Biochemist: What is the target, and where is the site?

Structural biologist: It is a Bifiguratus adelaidae protein annotated as containing a bacterial transcription activator effector binding domain. The site spans helices, strands and loops, mixing aromatic and acidic residues.

Biochemist: Here is the target: MGYQIVDIPERHFLVNEVTIKDHHTSTWKPITDAAFSYLKQFADEAGVALKNETKLYPDDPSDVSLAEVRFWPGYRLADNADIRAIKSKIASTQVRPTSDLAKVDFKVVTLPKQKGAIAFHDAKVDSDGDGKSWGALWAALEGDQDWAMNSQQHLVYSMVRDGDRPEVGYDIVIPVIPKQ

And the starting antibody Fv: VH: EVQLVESGAEVKKPGASVKVSCKASGYDFITYFIHWVRQAPGQRLEWMGWINPARSKTKYSQKFQDRVTITRDTSASTAYMELSSLRSEDTAIYYCARPPPAGEDGPPFLNIGLLAYWGQGTLVTVSS VL: QSALTQPASVSGSPGQSITISCTGTSSEVGDDFGVSWFQQHPGKAPKLMLYDDSKRPSGVSSRFSGSKSGNTASLTISGLQAEDEADYYCSSLTSNKPVVFGGGTKLTVL

A model of the two together, with the target as the first chain:
Amino acid sequence: MGYQIVDIPERHFLVNEVTIKDHHTSTWKPITDAAFSYLKQFADEAGVALKNETKLYPDDPSDVSLAEVRFWPGYRLADNADIRAIKSKIASTQVRPTSDLAKVDFKVVTLPKQKGAIAFHDAKVDSDGDGKSWGALWAALEGDQDWAMNSQQHLVYSMVRDGDRPEVGYDIVIPVIPKQ
Amino acid sequence: EVQLVESGAEVKKPGASVKVSCKASGYDFITYFIHWVRQAPGQRLEWMGWINPARSKTKYSQKFQDRVTITRDTSASTAYMELSSLRSEDTAIYYCARPPPAGEDGPPFLNIGLLAYWGQGTLVTVSS
Amino acid sequence: QSALTQPASVSGSPGQSITISCTGTSSEVGDDFGVSWFQQHPGKAPKLMLYDDSKRPSGVSSRFSGSKSGNTASLTISGLQAEDEADYYCSSLTSNKPVVFGGGTKLTVL
């Protein structure tokens, strides 16, 4: 499996929280489409620029109640975004849901400067979802001599590259810390 | 194709321990939880526990938590279930099972409670 | 030791429809979590027949259908055939227990 250990700058994300308790179905695409559309409505109304499409996975199901497992579809914010202003606009901007498939539950998530293991998921070749790509990355990282997944903060994520659509593919990212 | 192949039948005396293996093939072993489920003769299925093989993290049924240990060896693509302090009531077929893929656009862990793929079962007989 | 409640046995004749119930609490069978159904022939591992209350995996006959009302899930087998004679188990993924099975129902085809 091809992967790289890279330096990742501090990143900010605007996300719309989904939990497994609320959405236990195997038909996630309509739910994620709704969650993304509400983020776009907010950004248009509030004048917030959205960058790369992302999906953040903050929980390991082994560590929490299954009803509490979270899923964060979202967008990267620009490095120079005014985060305080965006948080204030979240509190003051009304987004009207167009369906019952997803709620409006926005937050800004900041990930610190950190090392990450990164690989590319080629969605044109592996059109049945990204599970194989995630598996290959986790297996490769288990064998890495120097780096391990952070057992204390269990957030992994995907991010669509600049100019790409998710149907082409996207990076998958596992934040890492030194082994030992 | 996804396969889960379990170790052979075991005969044990009361008080002993048994360790059943479950060798996975046809997929990347650490991407899916492995569950252990047993079935005593003429009895219902009983969930014993699971392991997240990527993190070597486990959850156990309250009934078994004092006697069961689930482990894995990623280099061998194999999960293990060890049951200690065996009693005659532990005579059962022990299965490993794996969930299906999460599907399109879903979280990679979503279908962890669906048991789509099953091993052939391992008979453990506990008799004096 | 929680178990979902199923009838011990049901029977039917070839060509008939039968229904097997699975009852639990709202935190076991309620709207937040899907119920799965398994078929088990003697000497064989269980086979997943339905998930998410009513969805069929690829390769499962449309004669198998599912529904849920309140805290009771139901498996219906239409056009009953001899090979449907087996044990049937429901299971649920709950908010505080990863997997709970029902007690099982023996289906006899007369």
């Amino acid at each position: 499996m091809g992967y790289q250990i890279v330096d990742i700058p501090e990143r900010h994300f605007l996300v719309n929280e989904v939990t497994i308790k609320d959405h236990h179905t195997s038909t996630w695409k309509p739910i994620t489409d709704a969650a993304f559309s509400y983020l776009k409505q907010f950004a248009d109304e509030a004048g917030v620029a959205l960058k790369n499409e992302t999906k953040l996975y903050p929980d390991d199901p082994s560590d929490v109640s299954l009803a509490e497992v979270r899923f964060w579809p979202g967008y990267r914010l620009a490095d120079n975004a005014d985060i305080r202003a965006i948080k204030s606009k979240i509190a003051s901007t009304q987004v009207r849901p167009t369906s019952d498939l997803a709620k409006v539950d926005f937050k800004v998530v900041t990930l610190p400067k950190q090392k990450g293991a990164i690989a590319f998921h080629d969605a044109k070749v592996d059109s049945d979802g990204d599970g194989k790509s995630w598996g290959a990355l986790w297996a490769a990282l288990e064998g890495d001599q120097d780096w391990a997944m952070n057992s204390q903060q269990h957030l992994v994520y995907s991010m669509v590259r600049d100019g790409d659509r998710p149907e082409v593919g996207y990076d998958i990212v596992i934040p890492v810390i030194p082994k030992q | 194709e996804v396969q889960l192949v379990e170790s052979g039948a075991e005969v044990k005396k009361p008080g002993a321990s048994v360790k059943v293996s479950c060798k996975a093939s046809g997929y990347d072993f650490i991407t899916y939880f492995i569950h252990w489920v047993r079935q005593a003769p003429g009895q219902r299925l009983e969930w014993m526990g699971w392991i997240n093989p990527a993190r070597s993290k486990t959850k156990y049924s309250q009934k078994f938590q004092d006697r069961v240990t689930i482990t894995r060896d990623t280099s061998a693509s194999t999960a293990y279930m060890e049951l200690s302090s065996l009693r005659s009531e532990d005579t059962a077929i022990y299965y490993c099972a794996r969930p299906p893929p999460a599907g399109e656009d879903g979280p990679p862990f979503l279908n962890i409670g669906l048991l789509a793929y099953w091993g052939q079962g391992t008979l453990v007989t506990v008799s004096s | 030791q929680s178990a979902l409640t199923q009838p011990a046995s049901v029977s039917g004749s070839p060509g008939q429809s039968i229904t097997i119930s699975c009852t639990g609490t709202s935190s076991e069978v309620g709207d937040d979590f899907g119920v799965s159904w398994f078929q088990q022939h003697p000497g064989k591992a269980p086979k997943l027949m339905l998930y998410d209350d009513s969805k069929r995996p690829s390769g499962v006959s449309s004669r198998f259908s599912g529904s849920k009302s309140g805290n009771t899930a139901s498996l219906t087998i239409s056009g009953l055939q001899a090979e449907d004679e087996a044990d049937y188990y429901c299971s649920s993924l709950t908010s505080n227990k990863p997997v709970v099975f029902g007690g099982g129902t023996k289906l006899t085809v007369l």

Structural biologist: Numbering is sequential along each chain. Every structure and outcome here is computed, not measured. Each trial is compared with the working design, the best so far.

Biochemist: What happens on changing heavy threonine 31 to lysine?

Structural biologist: The threonine rests against target Gly135. Predicted binding is reduced, and the working design stays. The variant cannot be placed reliably, so the reason is unclear.

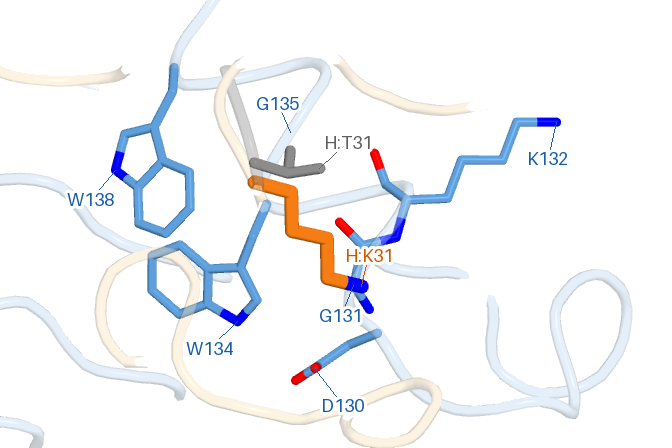
Heavy threonine 31 to lysine, overlaid on the earlier pose near target Gly135, with the old side chain gray, the new orange and target residues blue. In every panel, a dashed line is a polar contact in that particular model; some don't hold up in repeat predictions, and the text doesn't count them.

Biochemist: And heavy phenylalanine 109 to tryptophan?

Structural biologist: The phenylalanine contacts target Pro61 and Trp138. The change is predicted to be beneficial and enters the working design. Tryptophan meets target Ile20, Tyr57, Pro61 and Val69, so its larger ring probably fills this hydrophobic surface better.

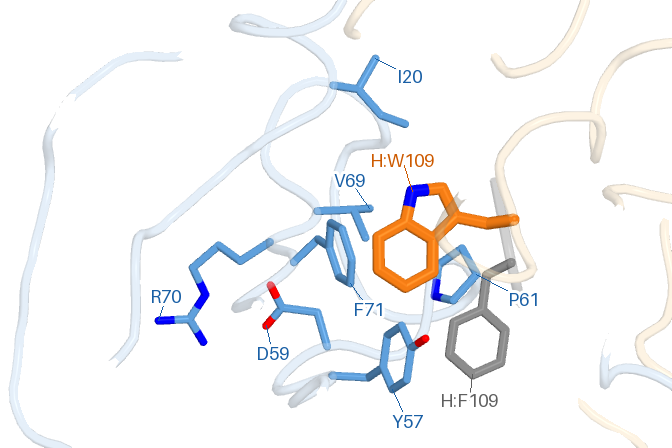
Heavy phenylalanine 109 to tryptophan, with target Ile20, Tyr57, Pro61 and Val69.

Biochemist: What about heavy asparagine 52 to leucine, arginine 55 to glycine and lysine 57 to histidine together?

Structural biologist: The asparagine grazes target Trp138, while the arginine and lysine form salt bridges with target Asp60 and Asp63, respectively. The variant scores below the working design. The pose shifts and both bridges disappear, suggesting that this acidic patch favors positive partners, though no single change can be blamed.

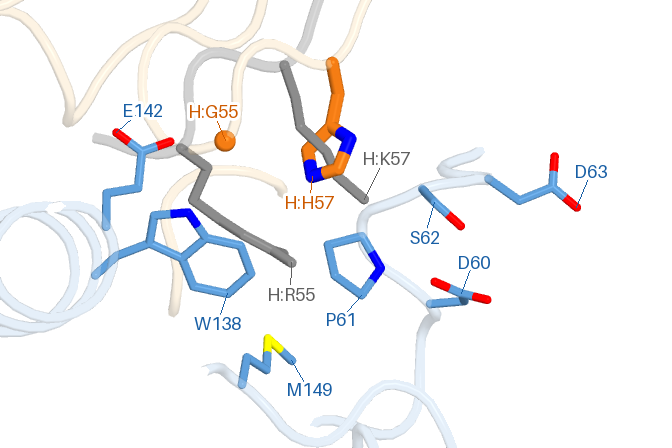
Heavy lysine 57 to histidine and arginine 55 to glycine, with target Asp60, Ser62 and Asp63.

Biochemist: Suppose we take heavy glutamate 104 to aspartate and light glycine 30 to tyrosine?

Structural biologist: The glutamate hydrogen-bonds to target His121, and the glycine brushes target His24. Predicted binding is essentially unchanged, so neither is kept. The shorter aspartate loses that bond and the tyrosine finds no lasting partner, hinting that neither original contact is critical.

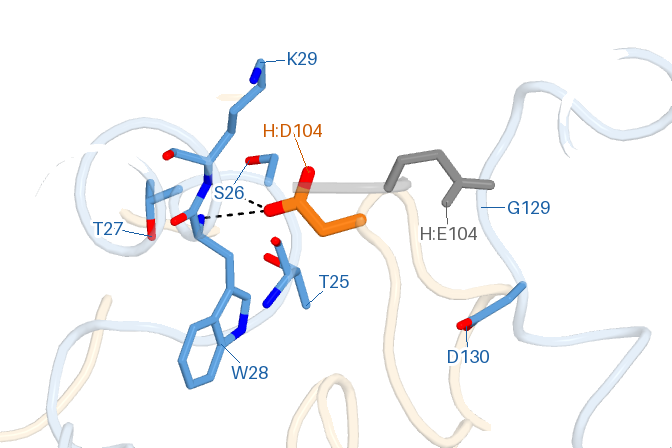
Heavy glutamate 104 to aspartate, near target Thr25, Lys29 and Gly129.

Biochemist: How about light aspartate 32 to phenylalanine with light glycine 34 to serine?

Structural biologist: The aspartate skims target Ile20, Lys21 and His24; the glycine has no regular partner. Predicted binding is improved, and both join the working design. The phenylalanine makes no consistent contact and the serine only grazes target His24. The benefit may be indirect, since heavy Phe33 and Trp50 now reach target Pro61.

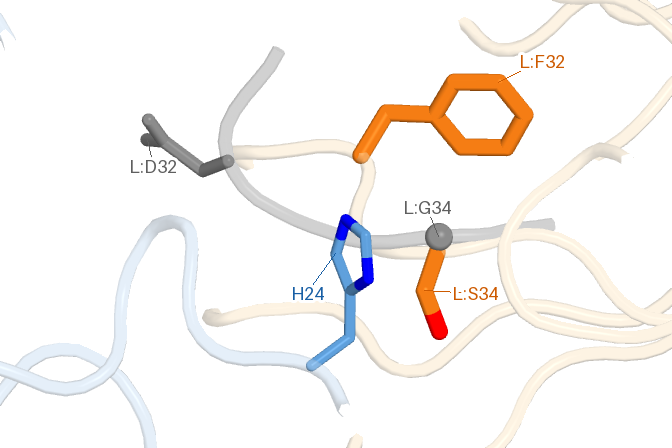
Light aspartate 32 to phenylalanine and glycine 34 to serine near target His24, with the earlier binder overlaid on the new pose.

Biochemist: What does heavy arginine 55 to leucine do alone?

Structural biologist: The arginine pairs with target Asp60 and lies against Trp138 and Met149. The change is predicted to be deleterious and is dropped. Leucine only skims target Asp60 and Met149, presumably lacking both the reach and the charge.

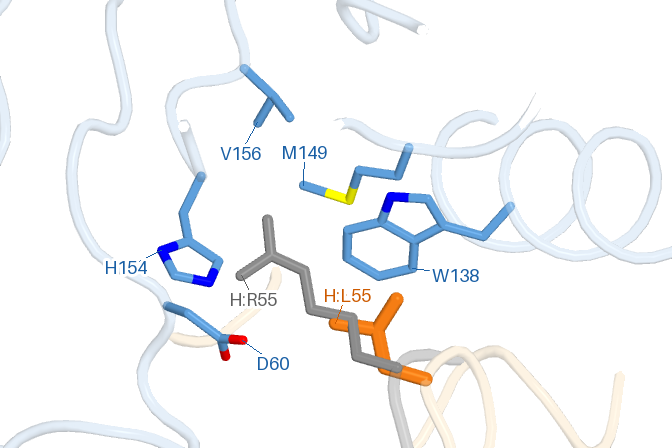
Heavy arginine 55 to leucine, with target Asp60, Trp138 and Met149.

Biochemist: And heavy arginine 55 to methionine, heavy glycine 106 to asparagine and light serine 34 to aspartate?

Structural biologist: The arginine has those same partners, the glycine brushes target Trp28, Tyr57 and Asp130, and the serine grazes target His24. This scores far below the working design. The methionine contacts target Trp138, the asparagine Trp28 and the aspartate His24. Losing arginine probably contributes, but the other changes may share the cost.

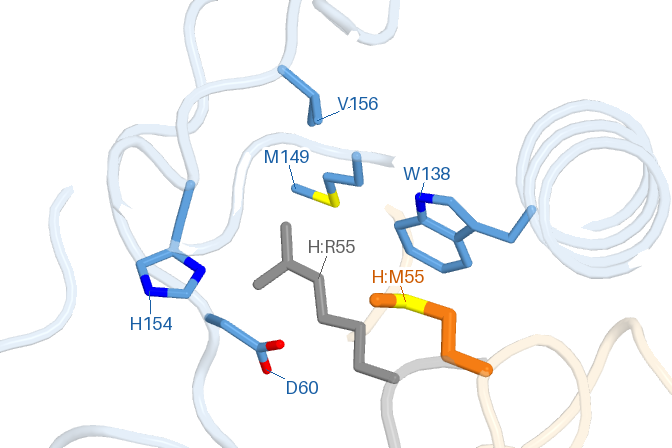
Heavy arginine 55 to methionine, with target Asp60, Trp138 and Met149.

Biochemist: What of heavy proline 107 to lysine?

Structural biologist: The proline sits against target Trp28 and Tyr57. Predicted binding is sharply reduced, so proline stays. Lysine keeps those contacts and adds target Ile20 and Phe71, but likely pays for burying a charge among hydrophobic groups and loosening the loop.

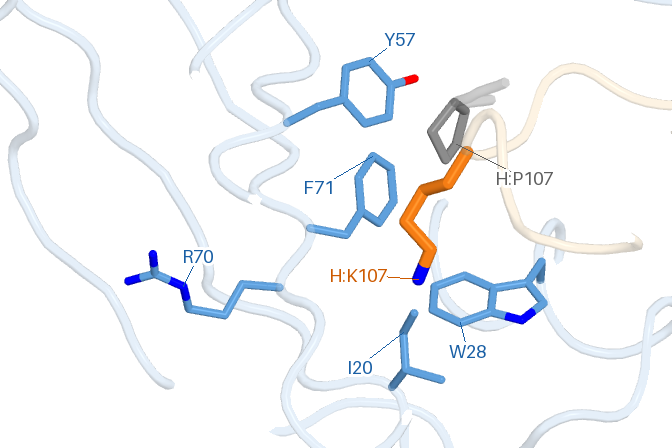
Heavy proline 107 to lysine, with target Ile20, Trp28, Tyr57 and Phe71.

Biochemist: Now heavy isoleucine 30 to glutamate with heavy leucine 110 to threonine?

Structural biologist: The isoleucine touches target Trp138 and Ala139, and the leucine target Trp28. The pair is predicted to be strongly deleterious and is discarded. The glutamate approaches target Glu142, inviting repulsion, while threonine offers target Trp28 less hydrophobic surface. Either could be responsible.

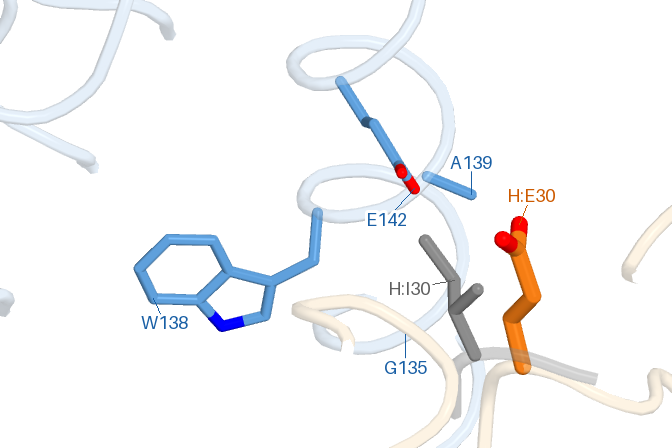
Heavy isoleucine 30 to glutamate, with target Trp138, Ala139 and Glu142.

Biochemist: How does heavy aspartate 105 to glycine fare?

Structural biologist: The aspartate lies near the like-charged target Asp130, and its backbone hydrogen-bonds to target Trp28. The change is predicted to be neutral and is not adopted. Glycine's backbone bonds to target Thr32 instead. Perhaps added flexibility offsets the relief from repulsion.

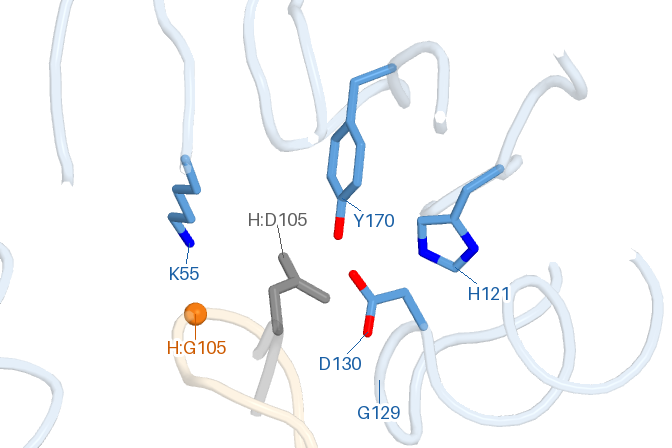
Heavy aspartate 105 to glycine, near target Gly129 and Asp130.

Biochemist: And heavy isoleucine 30 to valine?

Structural biologist: Isoleucine, again, contacts target Trp138 and Ala139. The variant scores about level with the working design, which stands. Valine touches target Gly135 and Ala139, so a smaller branched hydrophobe apparently serves equally well.

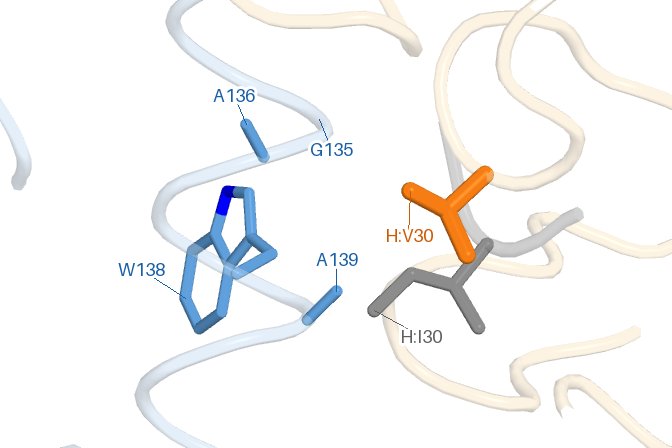
Heavy isoleucine 30 to valine, with target Gly135, Trp138 and Ala139.

Biochemist: What about heavy proline 101 to tyrosine, heavy glycine 106 to phenylalanine and light aspartate 52 to histidine?

Structural biologist: The proline meets target Asp128, the glycine skims target Trp28, Tyr57 and Asp130, and the aspartate hydrogen-bonds to target His24 and the Ser26 backbone. Predicted binding is greatly reduced, and none is kept. The tyrosine retains target Asp128, the phenylalanine only grazes Trp28, and the histidine loses both bonds. That loss is a plausible cause, though it is not isolated.

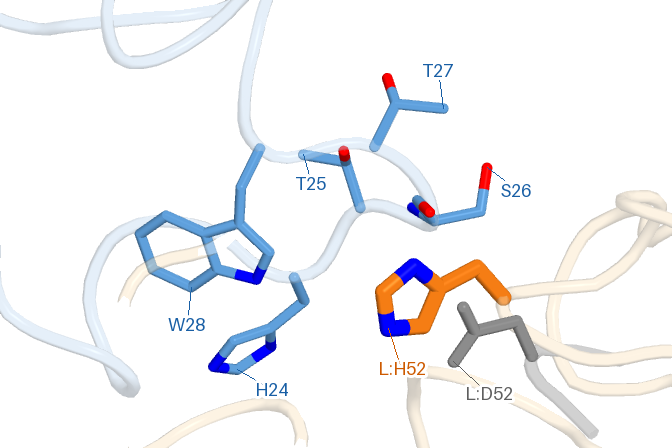
Light aspartate 52 to histidine, with target His24, Thr25 and Ser26.

Biochemist: Then light serine 34 to threonine with light proline 98 to alanine?

Structural biologist: The serine brushes target His24, and the proline target Leu66. The pair scores below the working design. Threonine contacts target His23 and His24, while alanine has no persistent partner. The pose shifts and heavy Phe33 and Trp50 lose target Pro61, which may outweigh the local gain.

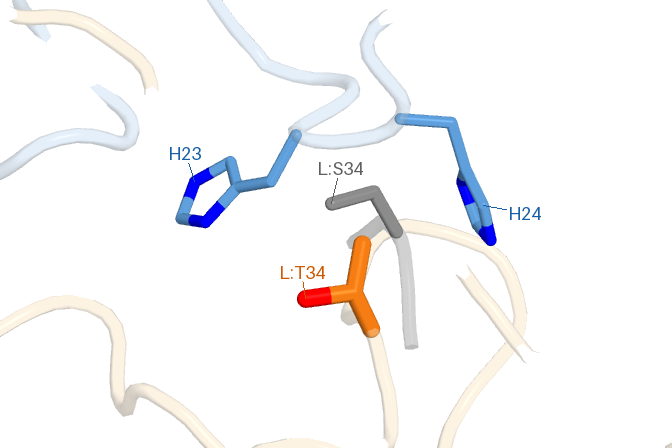
Light serine 34 to threonine, with target His23 and His24.

Biochemist: And heavy glycine 106 to valine?

Structural biologist: The glycine only skims target Trp28, Tyr57 and Asp130. Predicted binding is improved, and valine enters the working design. It settles against target Trp28, and the pose shifts, letting heavy Thr74 hydrogen-bond to target Glu142. A compact hydrophobe seems to suit that ring; asparagine and phenylalanine appear only alongside other changes, so cannot be compared directly.

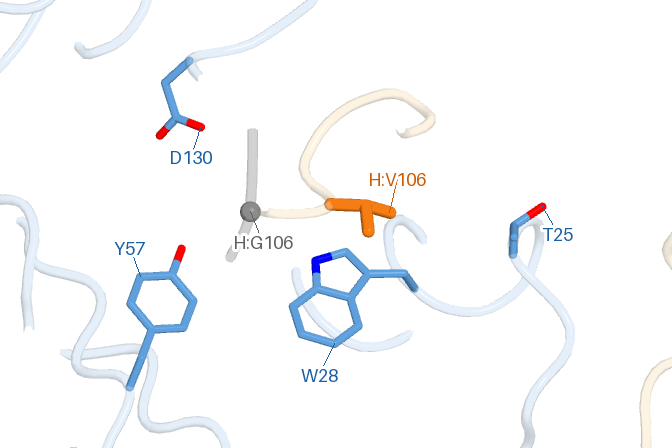
Heavy glycine 106 to valine, with target Trp28, Tyr57 and Asp130.

Biochemist: What about heavy isoleucine 30 to valine, heavy glycine 103 to glutamate and light lysine 97 to alanine?

Structural biologist: The isoleucine now contacts target Gly135, Trp138 and Ala139; the other two have no regular partners. The set is predicted to be beneficial and is carried forward. The valine keeps target Trp138 and Ala139, the glutamate grazes Thr25 and Asp128, and the alanine stays clear. These contacts do not explain the gain, especially as heavy Arg55 loses its salt bridge to target Asp60.

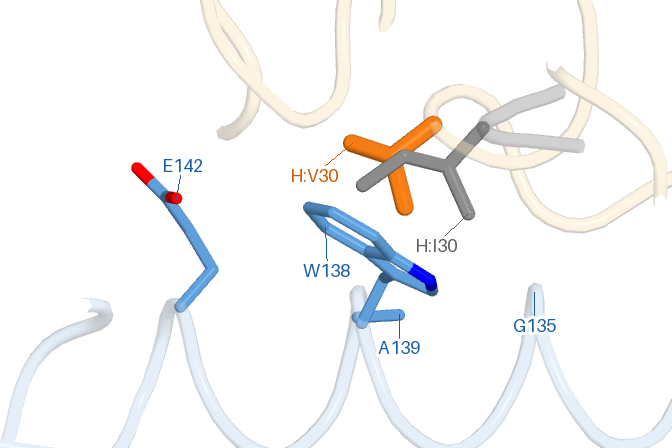
Heavy isoleucine 30 to valine, with target Gly135, Trp138 and Ala139.

Biochemist: Which design is best overall?

Structural biologist: That one, which scores far above the start and has a confidently modeled interface. It carries heavy Val30, Glu103, Val106 and Trp109, and light Phe32, Ser34 and Ala97.

Its sequence is: VH: EVQLVESGAEVKKPGASVKVSCKASGYDFVTYFIHWVRQAPGQRLEWMGWINPARSKTKYSQKFQDRVTITRDTSASTAYMELSSLRSEDTAIYYCARPPPAEEDVPPWLNIGLLAYWGQGTLVTVSS VL: QSALTQPASVSGSPGQSITISCTGTSSEVGDFFSVSWFQQHPGKAPKLMLYDDSKRPSGVSSRFSGSKSGNTASLTISGLQAEDEADYYCSSLTSNAPVVFGGGTKLTVL

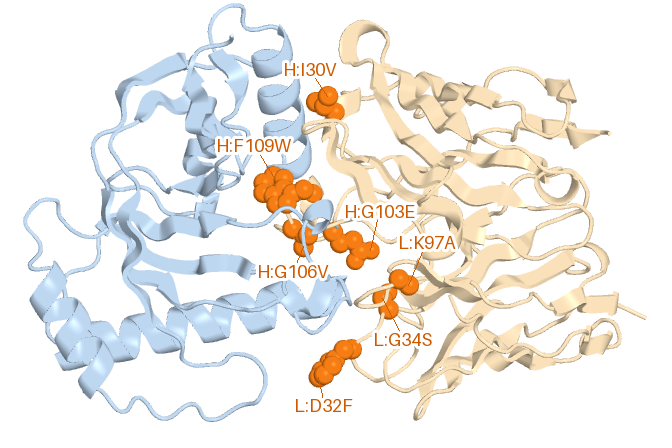
The final complex, with the target pale blue, the binder pale orange and changed side chains as orange spheres.

Biochemist: So what does this target want from a binder?

Structural biologist: The predictions favor a hydrophobic heavy CDR3 tip: Val106 against target Trp28, Pro107 against Tyr57, Leu110 against both, and the large Trp109 ring, which ends up among target Tyr57, Trp134, Trp138 and Val156. Heavy position 30 suits isoleucine or valine beside target Ala139.

Around that core they favor polar partners. Heavy Lys57 pairs with target Asp63. Heavy Arg55 finishes against target Met149 and hydrogen-bonded to His154, so its reach and hydrogen bonding may matter as well as its charge. Light Asp52 bonds to target Thr25, while light Phe32 and Ser34 lie along the target loop around His23.

They argue against lysine at heavy 31 or 107 and replacing heavy Arg55. Less certainly, since these changes come in combinations, they disfavor an acid near target Glu142, a polar residue at heavy 110 and losing light Asp52.